The target is Haze protective factor 1, or possibly one domain of it: MGVSTDRVSGTVEIDRSIFGIDESRRPGEPERPFWTDLPVDAGPVQVSHGTVLVRSEAQAHDVEVTLEMGAELSKPMGAEFELLGEWPYHSGSGDLVVCTIDGPEFSFAVPADSRFVLRVFRSGGASAAARFDELMGHQYPITGLEAYHFLFVPRA

The starting binder is a nanobody: DVQLVESGGGLVQPGGSLRLSCAASGRTFSGYSMGWFRQAPGKAREFVVAINKKGRTLDAVSLEGRFTISRDNAKNTVYLQINSLRPEDTAVYYCASTSAENSPKSTNPGRYAYWGQGTLVTVSS

Structure prediction before any mutation:
Amino acid sequence: MGVSTDRVSGTVEIDRSIFGIDESRRPGEPERPFWTDLPVDAGPVQVSHGTVLVRSEAQAHDVEVTLEMGAELSKPMGAEFELLGEWPYHSGSGDLVVCTIDGPEFSFAVPADSRFVLRVFRSGGASAAARFDELMGHQYPITGLEAYHFLFVPRA
Amino acid sequence: DVQLVESGGGLVQPGGSLRLSCAASGRTFSGYSMGWFRQAPGKAREFVVAINKKGRTLDAVSLEGRFTISRDNAKNTVYLQINSLRPEDTAVYYCASTSAENSPKSTNPGRYAYWGQGTLVTVSS
Repeated sequence: MGVSTDRVSGTVEIDRSIFGIDESRRPGEPERPFWTDLPVDAGPVQVSHGTVLVRSEAQAHDVEVTLEMGAELSKPMGAEFELLGEWPYHSGSGDLVVCTIDGPEFSFAVPADSRFVLRVFRSGGASAAARFDELMGHQYPITGLEAYHFLFVPRA
Repeated sequence: DVQLVESGGGLVQPGGSLRLSCAASGRTFSGYSMGWFRQAPGKAREFVVAINKKGRTLDAVSLEGRFTISRDNAKNTVYLQINSLRPEDTAVYYCASTSAENSPKSTNPGRYAYWGQGTLVTVSS
């Protein structure tokens, strides 16, 4: 029995500036946090072996995260979004889990054993750090600083 | 032992609203993620919306915010508010619960161990 949804959105409560996407390891492999094998300070997005690490420009805030699977042509991004990069991405299990340092936030189903080009977009990155400094200690939760869109473009 | 029972389905006119309920029994569900799925005749089951133990939601964007999940842990009950109903919303609606506490909200039906029998919503003029 399949599920036919190709775009979902949820709120992610970022702490310590990071969140990511991870996939269950193969049987017999140790469980490790999504940031263990990726350099946190090497840029806003790192991708390796079905794991994605994102470093937000703000330390602790709620962000809207959209995951979408679709053809190369998707709805135009708003002008405020910038492309952070593109990476090959392979899902063995088809169960992509959005995680923070506090654990899994939500998961998103794609076909098992599928290959993609992953494109990551972010809004608000240029001003997020300054706005966080203004709001810290004055607003909880801090929202509206960044939003992320992850586009998984299928490949044959 | 564990049961989810949906109610509130029925015949409604386009543009109307409907509130579905999912009564849970057999254990307290306050620590679990809950979801709503739907299935129209001849179609694949479709994710609608889910909610975690903290009340945070995961939403199918294509449904344009017309579907709102909420939970009342004191009543061990989850709700689905459907607004601006359209004929394409006609489906059997299913409530589901994850098997383990603290499991995340998910579009993946494989993460849900318990399912209701469904309640039919029909949208026609």

The site lies mostly on target strands: R7 to T11, E13, D62, D95 and P104 to A109, plus S24 in a loop. The binder meets it with CDR2, CDR3 and some framework. Numbering is sequential along each chain, not an antibody scheme. All structures and changes in binding here are computed predictions, unconfirmed by measurement. Each round applies substitutions to the binder that is best so far, called the baseline.

Q: In CDR2, T57 only grazes target S9, G10 and T11, while L58 rests on target V8 and F106. What does T57→K + L58→I do?

A: It scores below the baseline. Both new residues keep their predecessors' contacts, but binder F47 leaves target V8 and binder K54 loses its salt bridge to target E13. The pair may shift CDR2, though neither substitution can be singled out.

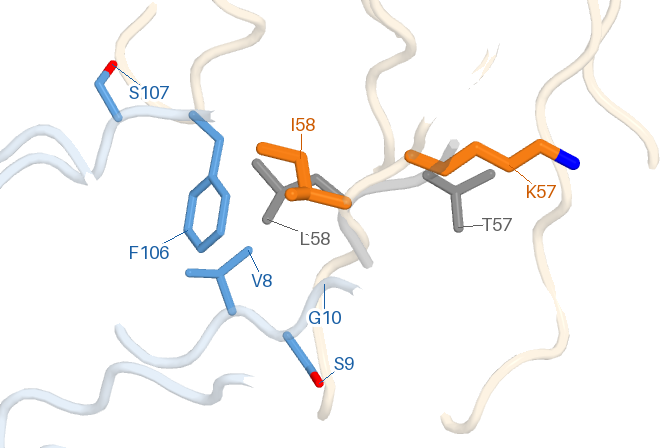
T57→K + L58→I near target V8, S9 and F106, with old side chains gray, new ones orange and target residues blue. The close-ups each come from a single predicted structure, whose polar contacts are dashed; the text goes by what most predictions agree on, which may be fewer bonds.

Q: R111 in CDR3 forms a salt bridge with target D95, and both touches and hydrogen-bonds to target S107. How does R111→Q fare?

A: The variant scores below the baseline. Glutamine hardly reaches D95, and binder T107 loses its hydrogen bonds to the backbone of target S107 and A109. Arginine's charge and length probably help anchor the loop.

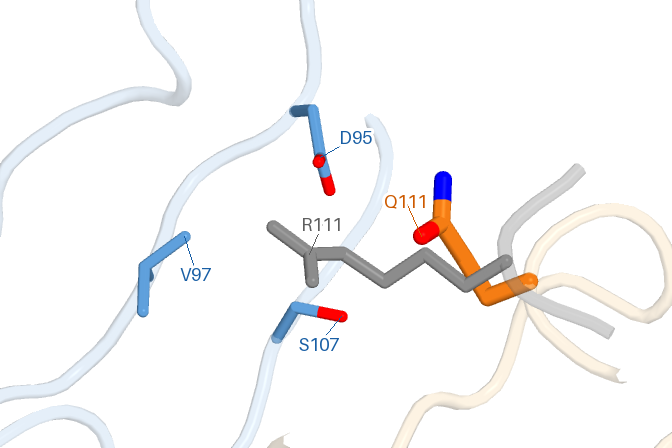
R111→Q beside target D95, V97 and S107.

Q: Binder L58 covers target V8 and F106, N108 touches target A109, and R111 pairs with target D95. What about L58→K + N108→H + R111→Y?

A: This scores far below the baseline, and the complex cannot be modelled reliably. Placing a charge on a hydrophobic patch while removing a salt bridge could account for it.

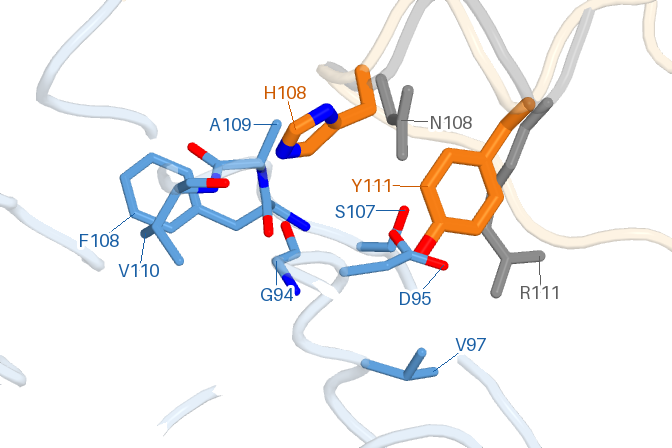
R111→Y and N108→H, overlaid on the earlier pose, near target D95, S107 and A109.

Q: Binder P104 lies against the target's own P104 and F106. Binder K105 also touches F106 and pairs backbone to backbone with target S107. What follows from P104→A + K105→N?

A: It scores above the baseline and replaces it. Alanine keeps proline's contacts and adds target E105. Asparagine keeps the backbone bond but leaves F106, and binder K54 parts from target E13. Removing proline's rigid ring may let CDR3 settle better against the strand, but the two substitutions share the credit.

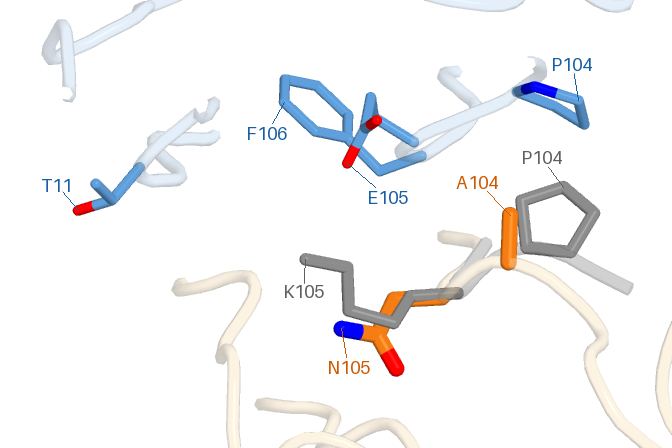
P104→A + K105→N beside target P104, E105 and F106.

Q: Binder T107 sits against target V8 and F108 and hydrogen-bonds to the backbone of target S107 and A109. What happens with T107→D?

A: It scores far below the baseline, with no dependable binding pose. A charge beside two hydrophobic side chains may be hard to accommodate in this version of the loop, but there are no contacts to confirm that.

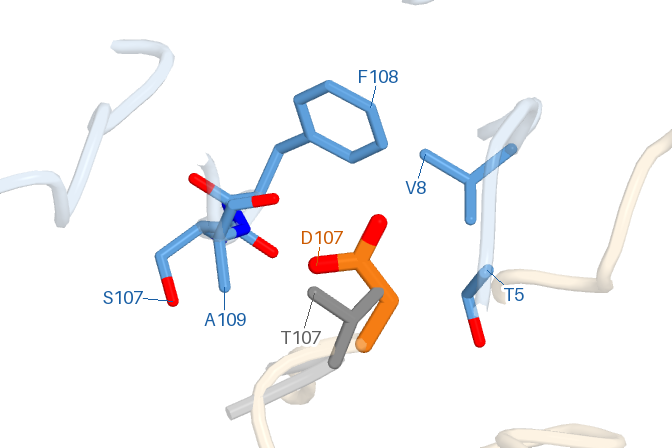
T107→D, overlaid on the earlier pose, among target V8, S107, F108 and A109.

Q: Further along CDR3, N108 touches target A109 and P109 touches target V3. How does N108→R + P109→R compare?

A: The pair scores far below the baseline and leaves the placement uncertain. Two long, charged side chains may suit these small nonpolar partners poorly, and losing proline may loosen the loop.

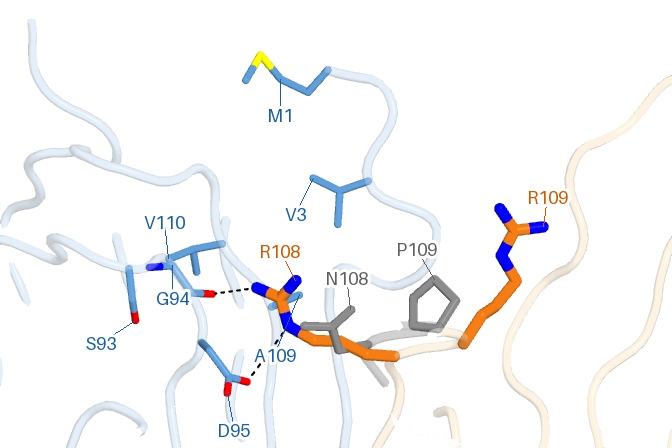
N108→R + P109→R near target V3, D95 and A109.

Q: Binder T57 skims target S9 to T11, N105 pairs with the backbone of target S107, and R111 bonds to target D95 and S107. What comes of T57→I + N105→L + R111→T?

A: The result scores far below the baseline, and no trustworthy pose emerges. Losing the D95 salt bridge is a plausible cause, given R111→Q, although the other substitutions may contribute.

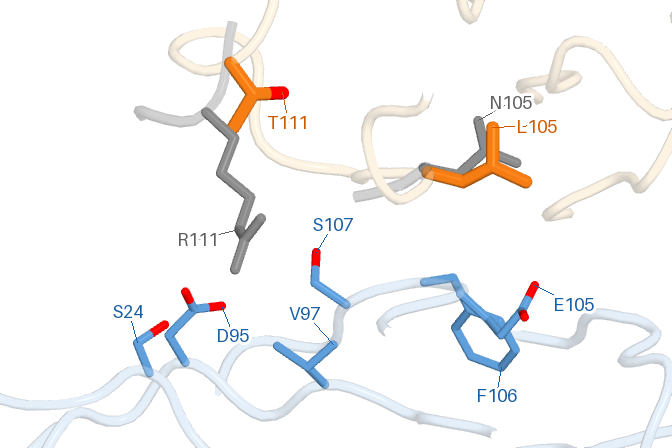
N105→L and R111→T near target D95, F106 and S107.

Q: Binder S106 makes a hydrogen bond to target S107. What is the effect of S106→Y?

A: Tyrosine scores far below the baseline. It only brushes target P104 and S107. Binder N105 and T107 find new hydrogen bonds, but T107 loses its backbone pairing with S107 and its contact with target V8, and binder A104 leaves target F106. The large ring seems to push the loop out of place.

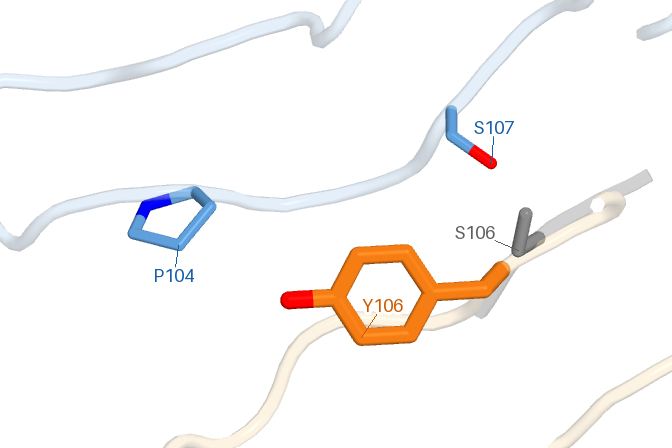
S106→Y beside target P104 and S107.

Q: Binder N105 holds target S107 through the backbone, and P109 rests on target V3. Where does N105→L + P109→R land?

A: It scores far below the baseline. Leucine keeps that bond, adds another to target E105 and touches F106, but arginine finds no lasting partner. Binder T107 loses its bonds to target S107 and A109, and binder F47 leaves V8. Proline's removal is the likelier culprit, though it is not tested alone.

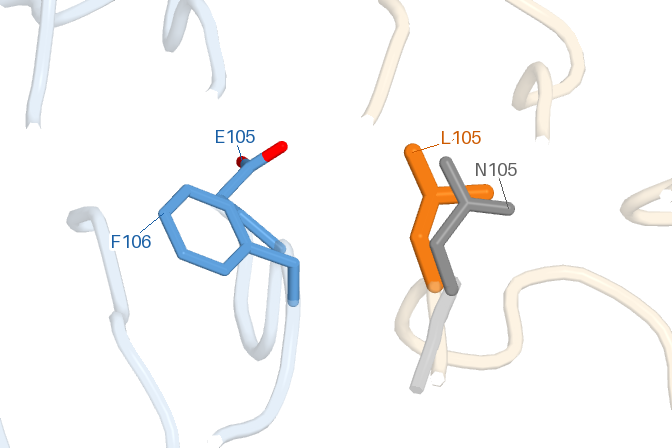
N105→L beside target E105 and F106.

Q: Binder L58 lies across target V8 and F106. What does L58→M do?

A: Methionine scores far below the baseline and yields no reliable pose. It is hydrophobic too, so the patch may depend on leucine's particular branched shape.

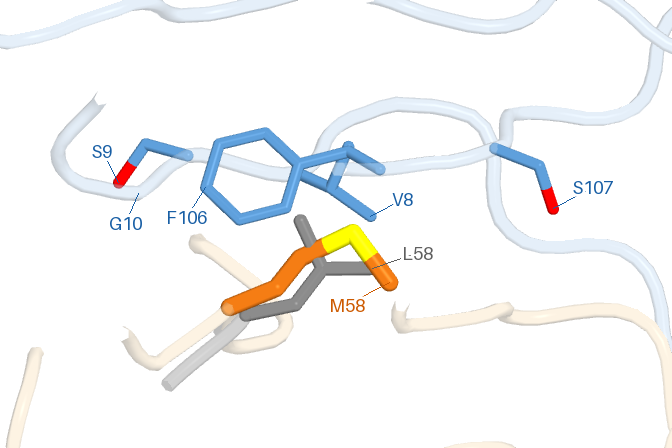
L58→M near target V8, S9 and F106.

Q: Binder R56 forms salt bridges with target E13 and D62, T57 grazes target S9 to T11, and R111 bonds to target D95 and S107. How does R56→K + T57→Q + R111→H fare?

A: It scores below the baseline. Lysine holds only D62, glutamine stays peripheral, and histidine scarcely meets D95 or S107. Binder K54 gains salt bridges to target D102 and E105, and binder N105 a backbone bond to E105. However, binder F47 and T107 leave V8, and T107 loses its backbone pairing with S107. The arginines' broad charged tips probably hold these acids better than their replacements do.

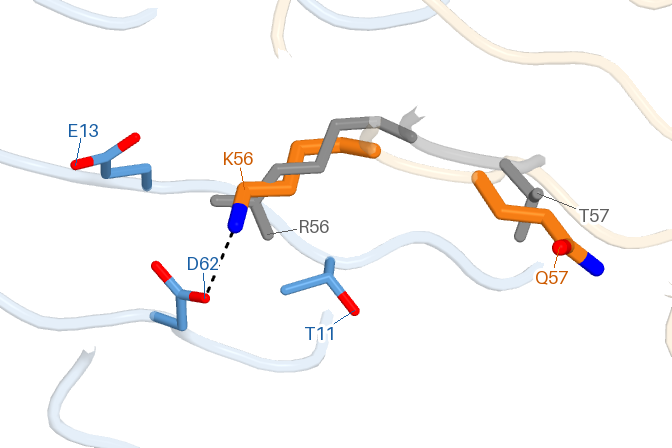
R56→K and T57→Q near target T11, E13 and D62.

Q: Binder T98 has no regular target contact, A104 touches target P104, E105 and F106, and N105 pairs with target S107. What about T98→V + A104→P + N105→K?

A: This scores below the baseline. Valine makes no lasting contact, and proline gives up the contact with E105. Lysine keeps the S107 pairing, touches F106 and bonds to the E105 backbone, while binder K54 regains target E13. Two of the substitutions restore starting residues, so they probably undo the earlier gain despite the added bonds.

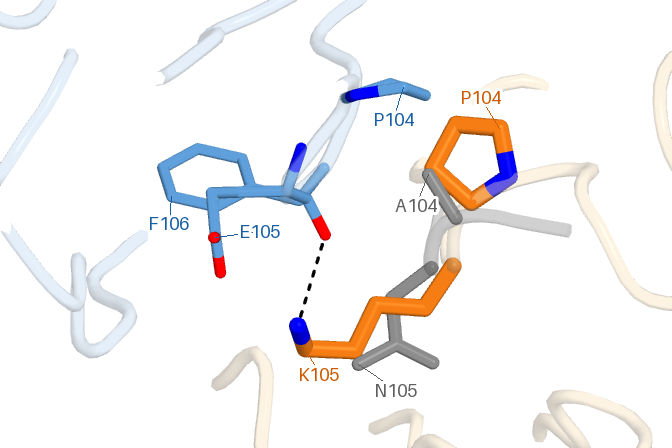
A104→P and N105→K beside target P104, E105 and F106.

Q: Binder T107 combines contact with target V8 and F108 with hydrogen bonds to target S107 and A109. What happens with T107→I?

A: Isoleucine scores far below the baseline, and its pose is unresolved. It is bulkier than threonine and its side chain cannot hydrogen-bond, which suggests a position that needs something compact and polar.

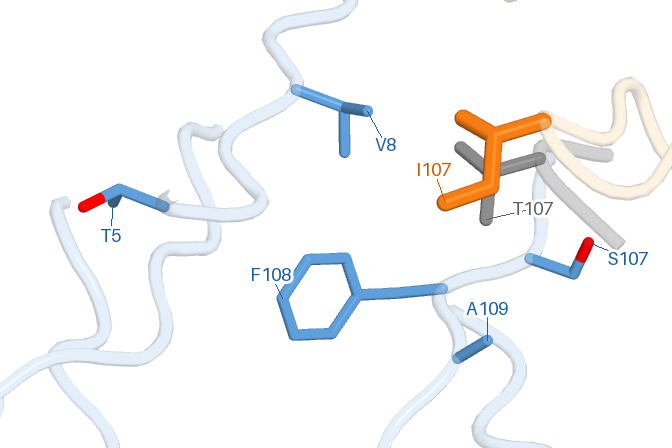
T107→I among target V8, S107, F108 and A109.

Q: In CDR2, R56 bridges target E13 and D62, T57 skims target S9 to T11, and L58 covers V8 and F106. What follows from R56→L + T57→K + L58→I?

A: The variant scores far below the baseline, without a credible pose. The last two substitutions cost less in the first round, on a different baseline, so losing both of R56's salt bridges likely adds to the damage.

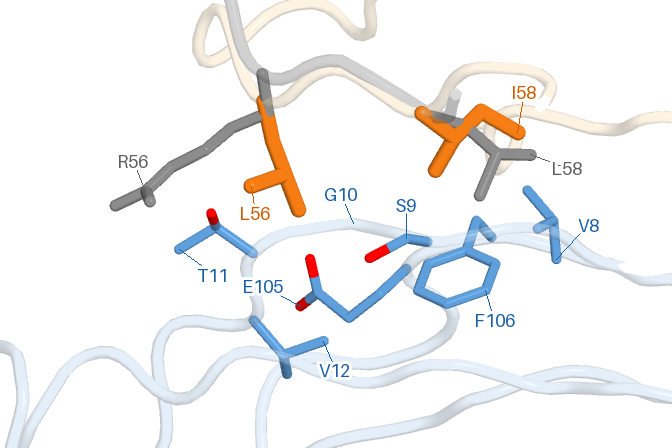
R56→L and L58→I near target V8, T11 and F106.

Q: Binder L58 and T107 both touch target V8, with L58 also on F106 and T107 on F108 and the nearby backbone. How does L58→Y + T107→Q compare?

A: It scores far below the baseline, and the binder cannot be placed with confidence. Both side chains grow, so crowding around V8 is a reasonable guess.

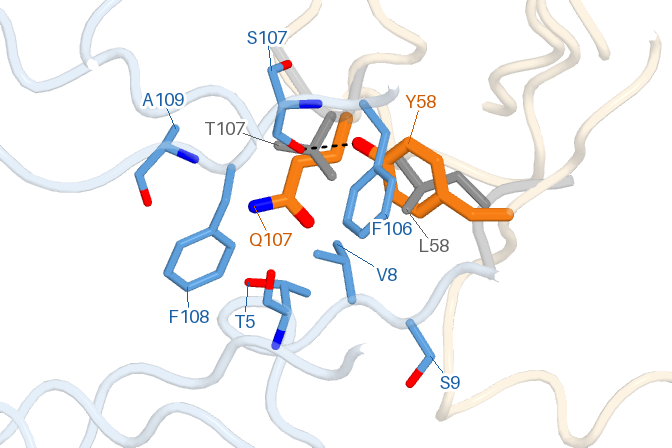
L58→Y + T107→Q around target V8, F106 and F108.

Q: Binder D59 pairs its backbone with target S9, while L58 and T107 flank target V8. What comes of L58→M + D59→N + T107→R?

A: Together they score far below the baseline, with no settled pose. L58→M does that alone, and arginine is probably too large at 107, so little can be said about D59→N.

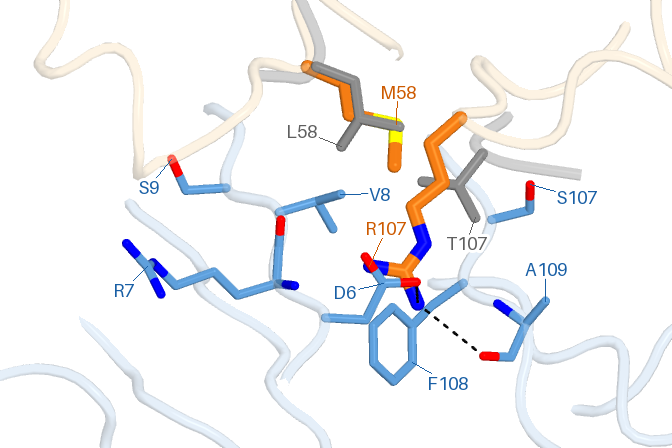
L58→M and T107→R near target V8, S107 and F108.

Q: Binder N105 meets the target through its backbone pairing with S107. What is the effect of N105→M?

A: Methionine scores above the baseline and is carried forward. It keeps the pairing and lies against target F106, although binder R111 loses its hydrogen bond to S107. A flexible, uncharged chain probably suits the aromatic ring. Lysine and leucine also reach F106 in lower-scoring variants, so that contact alone guarantees nothing.

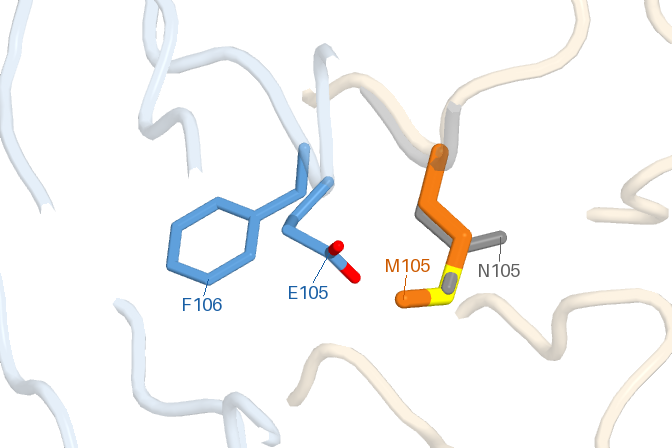
N105→M beside target E105 and F106.

Q: Binder K53 and S99 make no lasting target contact, while T107 touches target V8 and F108 and bonds to S107 and A109. Where does K53→H + S99→G + T107→D land?

A: It scores above the baseline and takes its place. Histidine and glycine stay clear of the target. Aspartate keeps V8, F108 and the bond to the A109 backbone, but loses the S107 pairing. The contacts do not explain the gain. T107→D alone scores far below an earlier baseline, so H53, G99 or M105 may reshape the loops enough to accept it.

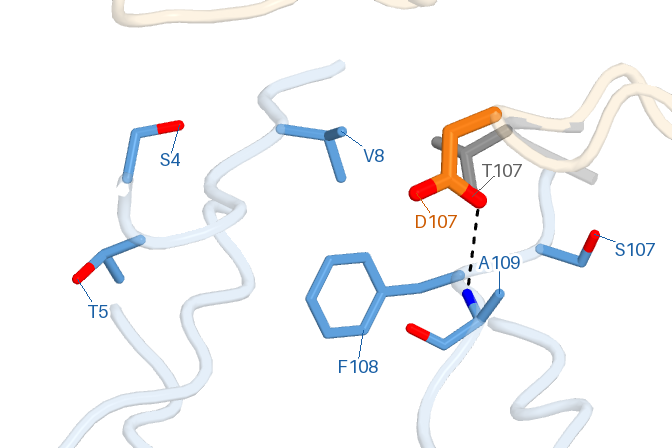
T107→D among target V8, S107, F108 and A109.

The best design overall carries K53→H + S99→G + P104→A + K105→M + T107→D. It scores far above the start, and its predicted interface is confident.

Its sequence is: DVQLVESGGGLVQPGGSLRLSCAASGRTFSGYSMGWFRQAPGKAREFVVAINHKGRTLDAVSLEGRFTISRDNAKNTVYLQINSLRPEDTAVYYCASTGAENSAMSDNPGRYAYWGQGTLVTVSS

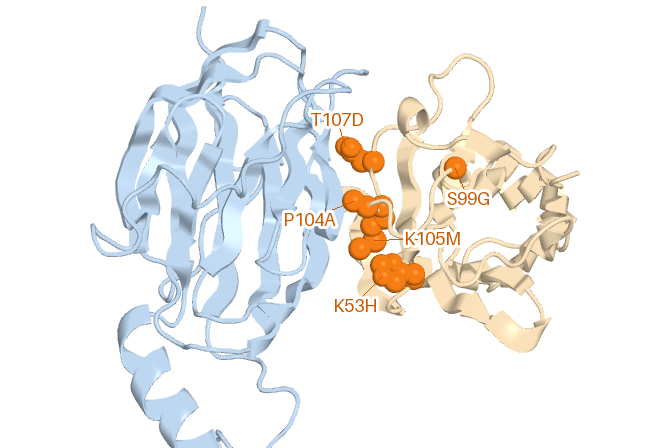
The final complex, with the target pale blue, the binder pale orange and side chains that differ from the start as orange spheres.

The predictions favor a binder that follows the target's strands through backbone hydrogen bonds: binder D59 to S9, V61 to R7 and M105 to S107. Target V8 and F106 call for well-fitted nonpolar cover, supplied by binder F47, L58, V61, A104 and M105. Every variant that replaces L58 scores lower.

Around this core, the predictions favor arginine at binder 56 for target E13 and D62, and at 111 for target D95. Binder K54 ends up paired with target E105. Position 106 suits a small hydrogen-bonding serine. Position 107 suits a compact polar residue that reaches the backbone of target A109, with aspartate favored only alongside the other final substitutions.

The changes to avoid, by these predictions, are extra bulk at binder 106 or 107, loss of either anchoring arginine, and probably arginine in place of P109.